# Substitutions in a minibinder against a LuxR-related regulator

The target was a LuxR C-terminal-related transcriptional regulator from Desulfovibrio, possibly a single domain of it.

Target sequence: MGFTPRGKEVFLLIIEGLSNRQIAEQLSISPSAVKRHREKMLLQNRCTSMMELVAKYLRLCELHDSGLSHETLFPR

Starting binder: SEEVKRAILRILTNLRKRLKAAKRRRSTAMIRKVLREAKILEKVIEEMRAGDDPDFKAMLKKIREFIAYAQSEIDRLA

Predicted complex (target, then binder):
């Protein structure tokens, strides 16, 4: 999965269930910037919705627990 | 894995909250969006159930009940 460093922070907070406003507050950025990070990560990962991206993440997390490389989840 | 299970349960909690808000607003568009997302989650859980984990089986039952309820709310408002 492809993320910028700030995009990864946004994504993990989405997984934790935070709203755009809560994410913006926690990261000290605007809600508009959160929206732009969400749009960018969808493009980077060729997903049309955030739930589709989350589904890909969950599948990769489960494969990682079965012994696949950590690099697959969060390439550097 | 326990990390995946916790994430699924958080997502389900958020879907329930969003359905409640959609019902208050009587917005079938919001309910339909929640329903689409729930169906994506159902597919993920179905794939993970193949590993004989009873927790995924229970989660599958929960998401299917949620989907049925959300659909009935659409039908009621339509």
């Amino acid at each position: 999965m492809g993320f910028t460093p700030r995009g990864k922070e946004v994504f993990l907070l989405i997984i934790e269930g935070l709203s755009n406003r809560q994410i913006a507050e926690q990261l000290s950025i605007s809600p508009s910037a959160v929206k732009r990070h969400r749009e960018k990560m969808l493009l980077q990962n060729r997903c049309t919705s955030m739930m589709e991206l989350v589904a890909k993440y969950l599948r990769l997390c489960e494969l990682h627990d079965s012994g696949l490389s950590h690099e697959t989840l969060f390439p550097r | 894995s326990e990390e995946v299970k916790r994430a699924i349960l958080r997502i389900l909690t958020n879907l329930r909250k969003r359905l409640k808000a959609a019902k208050r607003r009587r917005s079938t568009a919001m309910i339909r969006k929640v329903l689409r997302e729930a169906k994506i989650l159902e597919k993920v859980i179905e794939e993970m159930r193949a590993g004989d984990d009873p927790d995924f089986k229970a989660m599958l039952k929960k998401i299917r009940e949620f989907i049925a309820y959300a659909q009935s709310e659409i039908d009621r408002l339509a």

All structures and effects on binding described here were computed rather than measured.

## Around target L58 and R59

Trial 1 made A to L at position 7 and E to K at position 47. In this binder, the pair sharply reduced predicted binding, so the starting design remained the reference, the best design so far. Binder L7, on helix 1, packed against target I15 and L58, which alanine had only grazed. On helix 2, however, binder E47 had formed a salt bridge with target R59, and lysine put a positive charge beside that arginine. Repulsion plausibly outweighed the added packing.

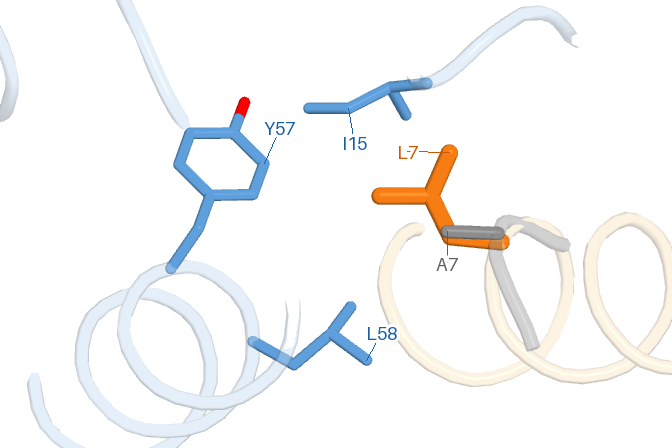
A to L at position 7 near target I15, Y57 and L58, with the old side chain gray, the new one orange and target residues blue. Here and below, any dashes link polar atoms that lie close in one sampled model; the text counts only contacts that most of the models share.

In trial 2, introducing E to R at position 3 and M to F at position 48 raised predicted binding, and this design became the reference. Binder E3 had lacked a stable partner, whereas R3 lay against target C61 and formed a salt bridge with D65. Binder F48 kept methionine's contacts with target L58 and E62, and its broad ring also reached R59. Either substitution could have supplied the gain.

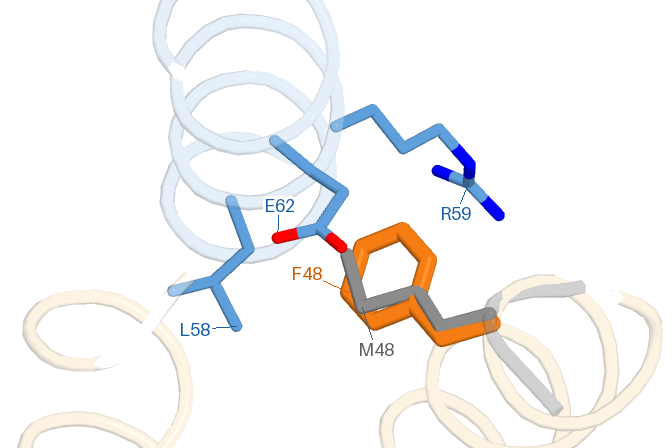
M to F at position 48, with target L58, R59 and E62.

Trial 3 combined A to Y at position 7, I to W at position 8, N to S at position 14 and E to W at position 47. Modelled target engagement fell far below the reference. Binder A7, I8 and N14 had only brushed the target, while E47 had paired with target R59. The variant could not be placed reliably, so crowding by the large rings and loss of the salt bridge were only possible explanations.

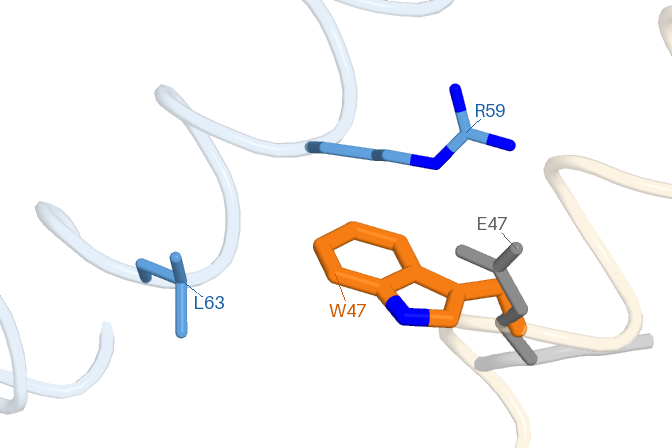
E to W at position 47, overlaid on the reference pose beside target R59 and L63.

## The binder's first helix and the patch at target C61

Trial 4 made R to E at position 3 and E to L at position 47. Against the reference, the pair lost heavily on predicted binding. No dependable pose emerged. The substitutions removed the binder charges that had complemented target D65 and R59, and leucine, though able to rest against an arginine's stem, cannot balance its charge.

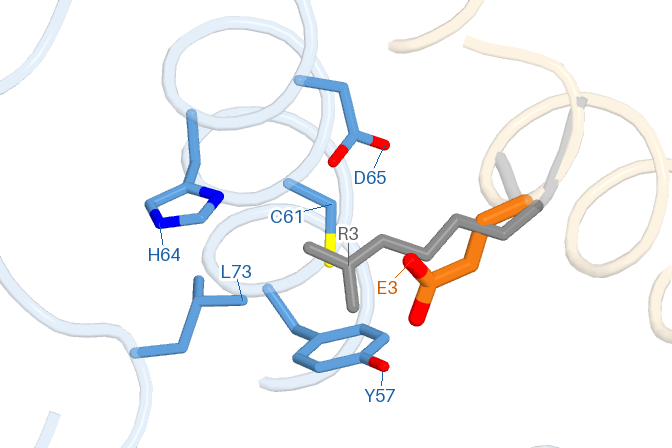
R to E at position 3, overlaid on the reference pose near target C61, H64 and D65.

Trial 5 paired R to E at position 3 with E to D at position 37. In this binder, they left predicted binding about the same and were not kept. Binder D37 packed against target M51 as glutamate had. Position 3 lost its contacts with target C61 and D65, and binder V4 lost target E62. The R3 salt bridge therefore looked dispensable, which pointed indirectly to F48 for the gain in trial 2 and to the removal of E47 for the loss in trial 4.

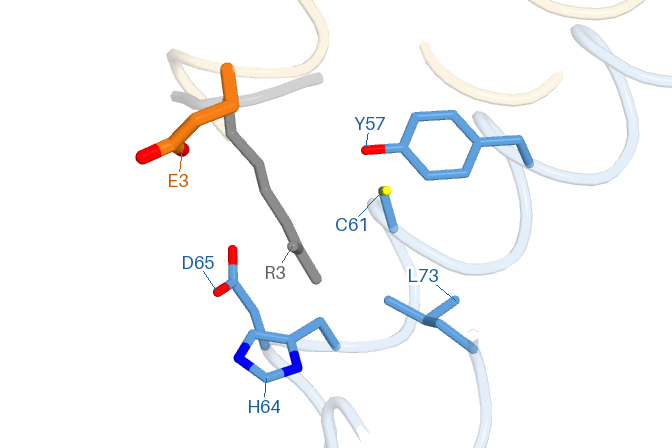
R to E at position 3, with target Y57, C61, H64 and D65.

In trial 6, introducing V to H at position 4 and R to W at position 10 greatly lowered predicted binding. Binder V4 had nestled against target C61 and E62, and binder R10 against target E16. The variant's placement was uncertain. Histidine may have been too large for valine's space, or tryptophan a poor replacement for a positive charge beside glutamate.

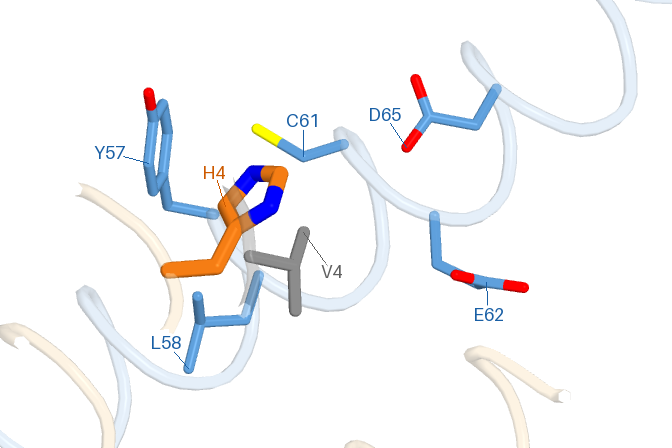
V to H at position 4, with target L58, C61 and E62.

## Around target I15, G17 and M51

Trial 7 made I to V at position 8, R to W at position 10, N to S at position 14 and E to K at position 37. Computed engagement was much reduced relative to the reference, with no trustworthy pose. The binder again lost the arginine facing target E16, and the residue resting on target M51 reversed its charge. W10 had now appeared in two large losses, though never alone.

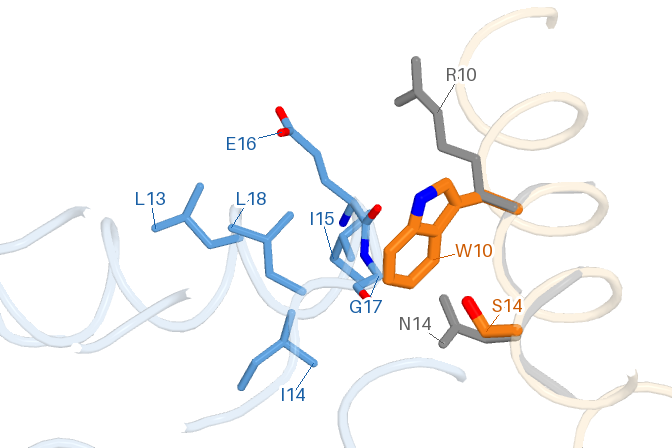
R to W at position 10 and N to S at position 14, overlaid on the reference pose near target I15, E16 and G17.

Trial 8 combined I to Q at position 11, K to D at position 33, E to D at position 37 and V to A at position 44. Against the reference, the set won on predicted binding, and all four were carried forward. Binder I11 had leaned on target M51. Q11 instead packed against target V54 and hydrogen-bonded to the backbone of I14 and I15, showing how an amide can find polar partners among hydrophobic residues.

Binder D37 kept target M51 and added a hydrogen bond to S49. Binder A44 gave up valine's packing on target A55 and L58, and position 33 still had no lasting contact. Binder L15 and L41 now met target M51, and binder I40 met target E52. The helices may have settled differently, but no single substitution could be credited.

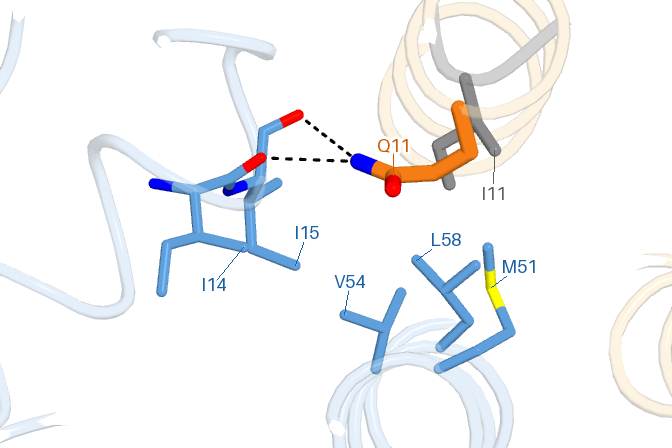
I to Q at position 11, with target I14, I15, M51 and V54.

Trial 9 made A to V at position 7, R to K at position 10, K to E at position 43 and K to R at position 61. In this binder, they hardly altered predicted binding, and the reference stood. Binder V7 packed more fully against target I15 and L58, and binder K10 kept a positive charge at target E16. Binder position 43 still only skimmed target R59, and position 61, on helix 3, remained without a partner. Any gain may have been offset as binder R3 lost target C61 and D65, and binder N14 lost its hydrogen bond to target G17.

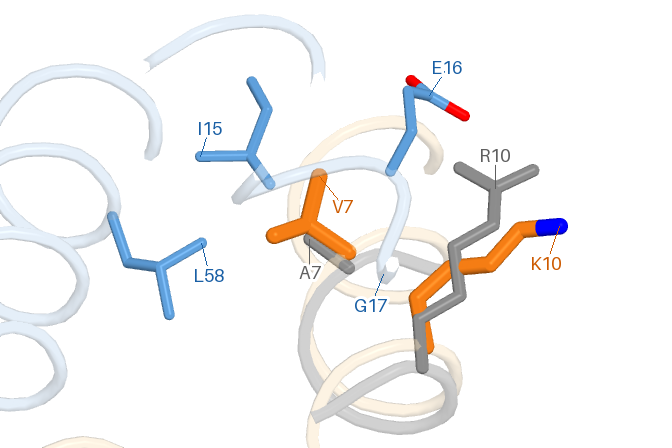
R to K at position 10 and A to V at position 7, with target I15, E16 and L58.

In trial 10, introducing N to A at position 14 and K to R at position 17 raised predicted binding and gave a new reference. Alanine surrendered asparagine's hydrogen bond to the backbone of target G17, but binder R17 bonded to that backbone, where lysine had made no stable contact. Arginine's long reach may have offered better geometry toward this loop, although the substitutions were not tested separately.

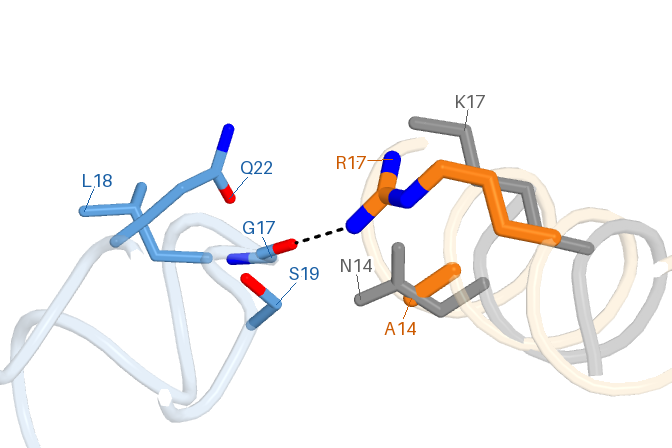
K to R at position 17 and N to A at position 14, with target G17, L18 and S19.

## The binder's second helix and N-terminus

Trial 11 combined V to I at position 4, I to W at position 8, L to H at position 41 and E to N at position 47. Modelled engagement dropped steeply relative to the reference. Binder I4 and H41 kept their predecessors' partners, and W8 added packing against target A55 and L58. Yet neutral N47 scarcely reached target R59, and binder S1 lost its hydrogen bonds to target E62. As in trial 1, extra hydrophobic contact apparently could not make up for lost polar pairing.

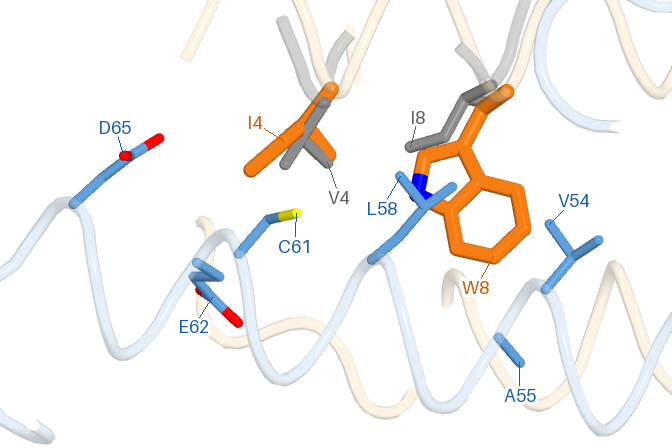
V to I at position 4 and I to W at position 8, with target A55, L58, C61 and E62.

Trial 12 made S to A at position 1 and L to T at position 41. Against the reference, the pair was predicted to lose by a wide margin, and its pose was unresolved. Binder S1 had hydrogen-bonded to target E62 and D65, and alanine lacks its hydroxyl. Threonine, shorter and more polar than leucine, may also have covered target M51 less well.

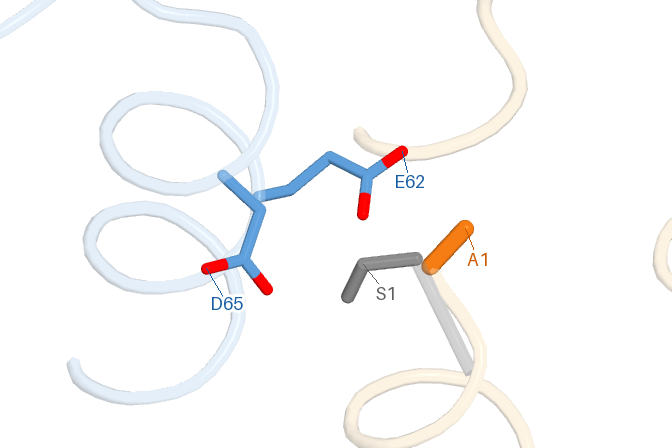
S to A at position 1, overlaid on the reference pose beside target E62 and D65.

Trial 13 made L to F at position 15 and D to F at position 37. In this binder, they severely reduced predicted binding, leaving no reliable pose. Both original residues had touched target M51, and the rings may have overfilled that space. Phenylalanine also could not reproduce the aspartate's hydrogen bond to target S49.

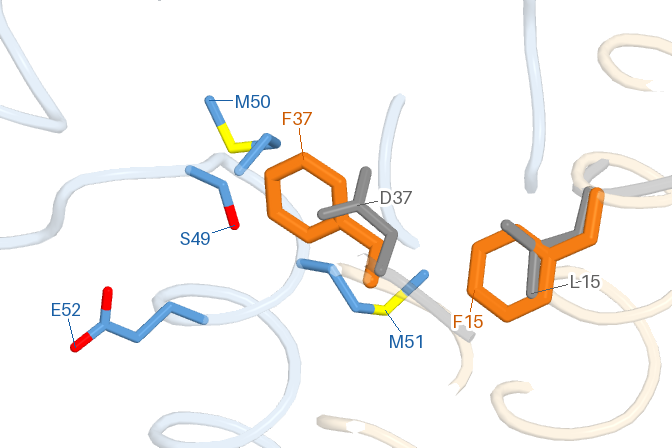
D to F at position 37 and L to F at position 15, overlaid on the reference pose near target S49 and M51.

In trial 14, introducing S to K at position 1 and E to Y at position 47 lowered predicted binding greatly. Despite its complementary charge, binder K1 only grazed target D65 and lost serine's hydrogen bonds. Binder Y47 still lay against target R59 but formed no salt bridge, and binder V4 and I40 lost packing too. This suggested that contact with R59 was no substitute for an opposite charge.

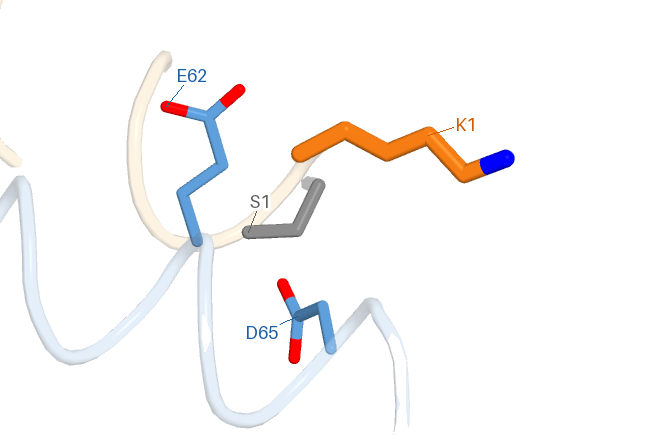
S to K at position 1, with target E62 and D65.

Trial 15 paired Q to R at position 11 with D to T at position 37. Computed engagement was far below the reference, and the binder could not be positioned with confidence. Arginine may have been too long for the site where glutamine bonded to the backbone of target I14 and I15. Threonine can form hydrogen bonds, but may not have reached target S49 as aspartate had.

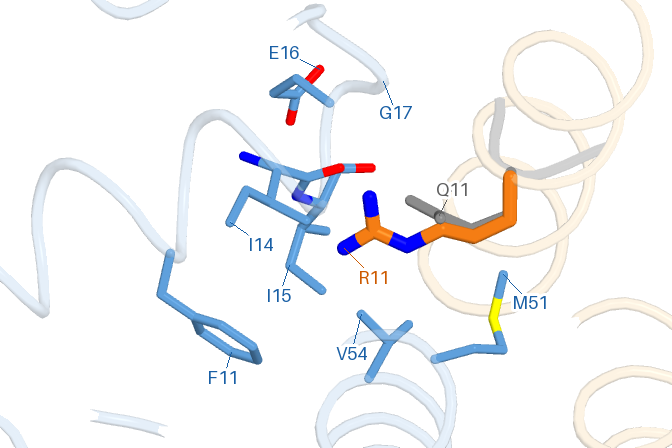
Q to R at position 11, overlaid on the reference pose near target I14, I15 and V54.

Trial 16 made D to M at position 37 and L to K at position 41. Against the reference, the pair lost badly on predicted binding, again without a dependable pose. Methionine removed the polar partner of target S49, and lysine brought a charge where leucine had covered the target's hydrophobic M51. Either could have caused the loss.

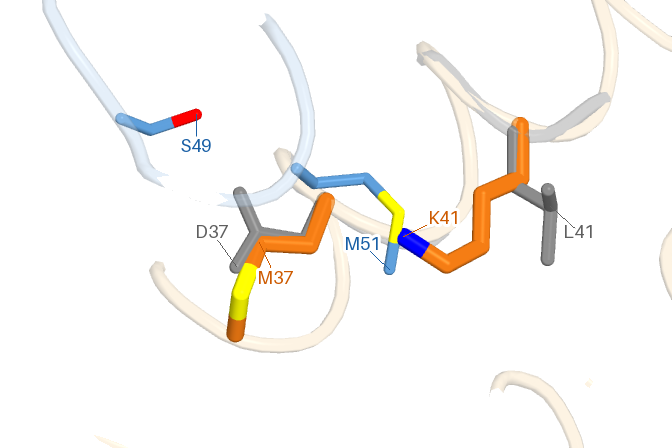
D to M at position 37 and L to K at position 41, overlaid on the reference pose beside target S49 and M51.

Trial 17 made S to R at position 1 and F to Y at position 48. In this binder, they strongly reduced predicted binding. Binder Y48 preserved the ring's packing and added hydrogen bonds to the backbone of target A55 and R59. However, binder R1 held none of serine's contacts, R3 lost target C61 and D65, and binder E47 lost its packing against target R59. Disruption at the N-terminus seemed the likelier cause, though a cost from tyrosine could not be excluded.

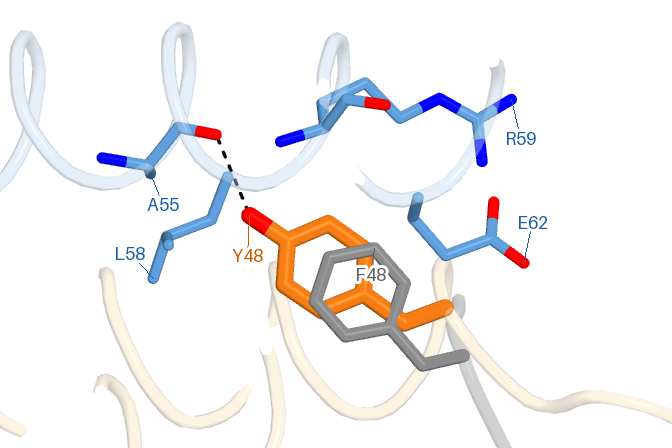
F to Y at position 48, with target A55, L58, R59 and E62.

## The whole interface

The best design came from trial 10 and carried the substitutions of trials 2, 8 and 10. It was predicted to bind far better than the starting binder, with a confidently modelled interface.

Final binder: SERVKRAILRQLTALRRRLKAAKRRRSTAMIRDVLRDAKILEKAIEEFRAGDDPDFKAMLKKIREFIAYAQSEIDRLA

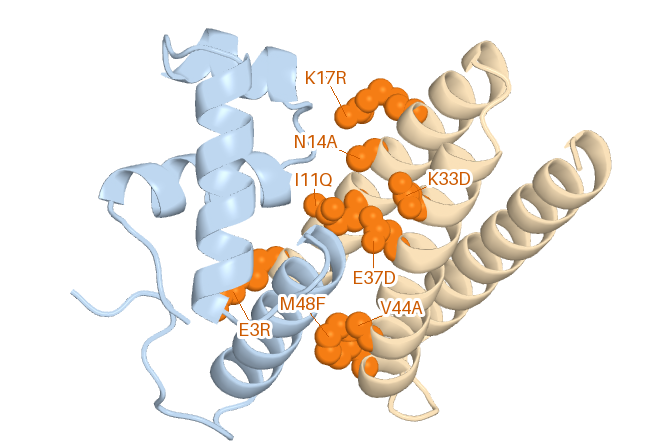
The final complex, with the target pale blue, the binder pale orange and side chains that differ from the start as orange spheres.

The predictions favored a binder that covered the target's hydrophobic M51 and L58 and surrounded them with matched polar contacts. Aliphatic binder residues L15, I40 and L41 covered target M51, aromatic F48 lay across target L58, R59 and E62, and compact V4 sat against target C61.

Among the binder's polar residues, glutamate at position 47, facing target R59, had the most consistent support. The predictions also favored serine at position 1 for target E62 and D65, a positive residue at 10 for target E16, and an acidic residue at 37 near target S49. Binder Q11 and R17 supplied hydrogen bonds to the target backbone, while the R3 salt bridge appeared optional.

The predictions disfavored replacing binder E47 or S1, removing the acid at 37, placing polar or charged residues at 41, and adding large aromatic rings along helix 1. Because every trial changed several residues, these preferences remained inferences from recurring patterns.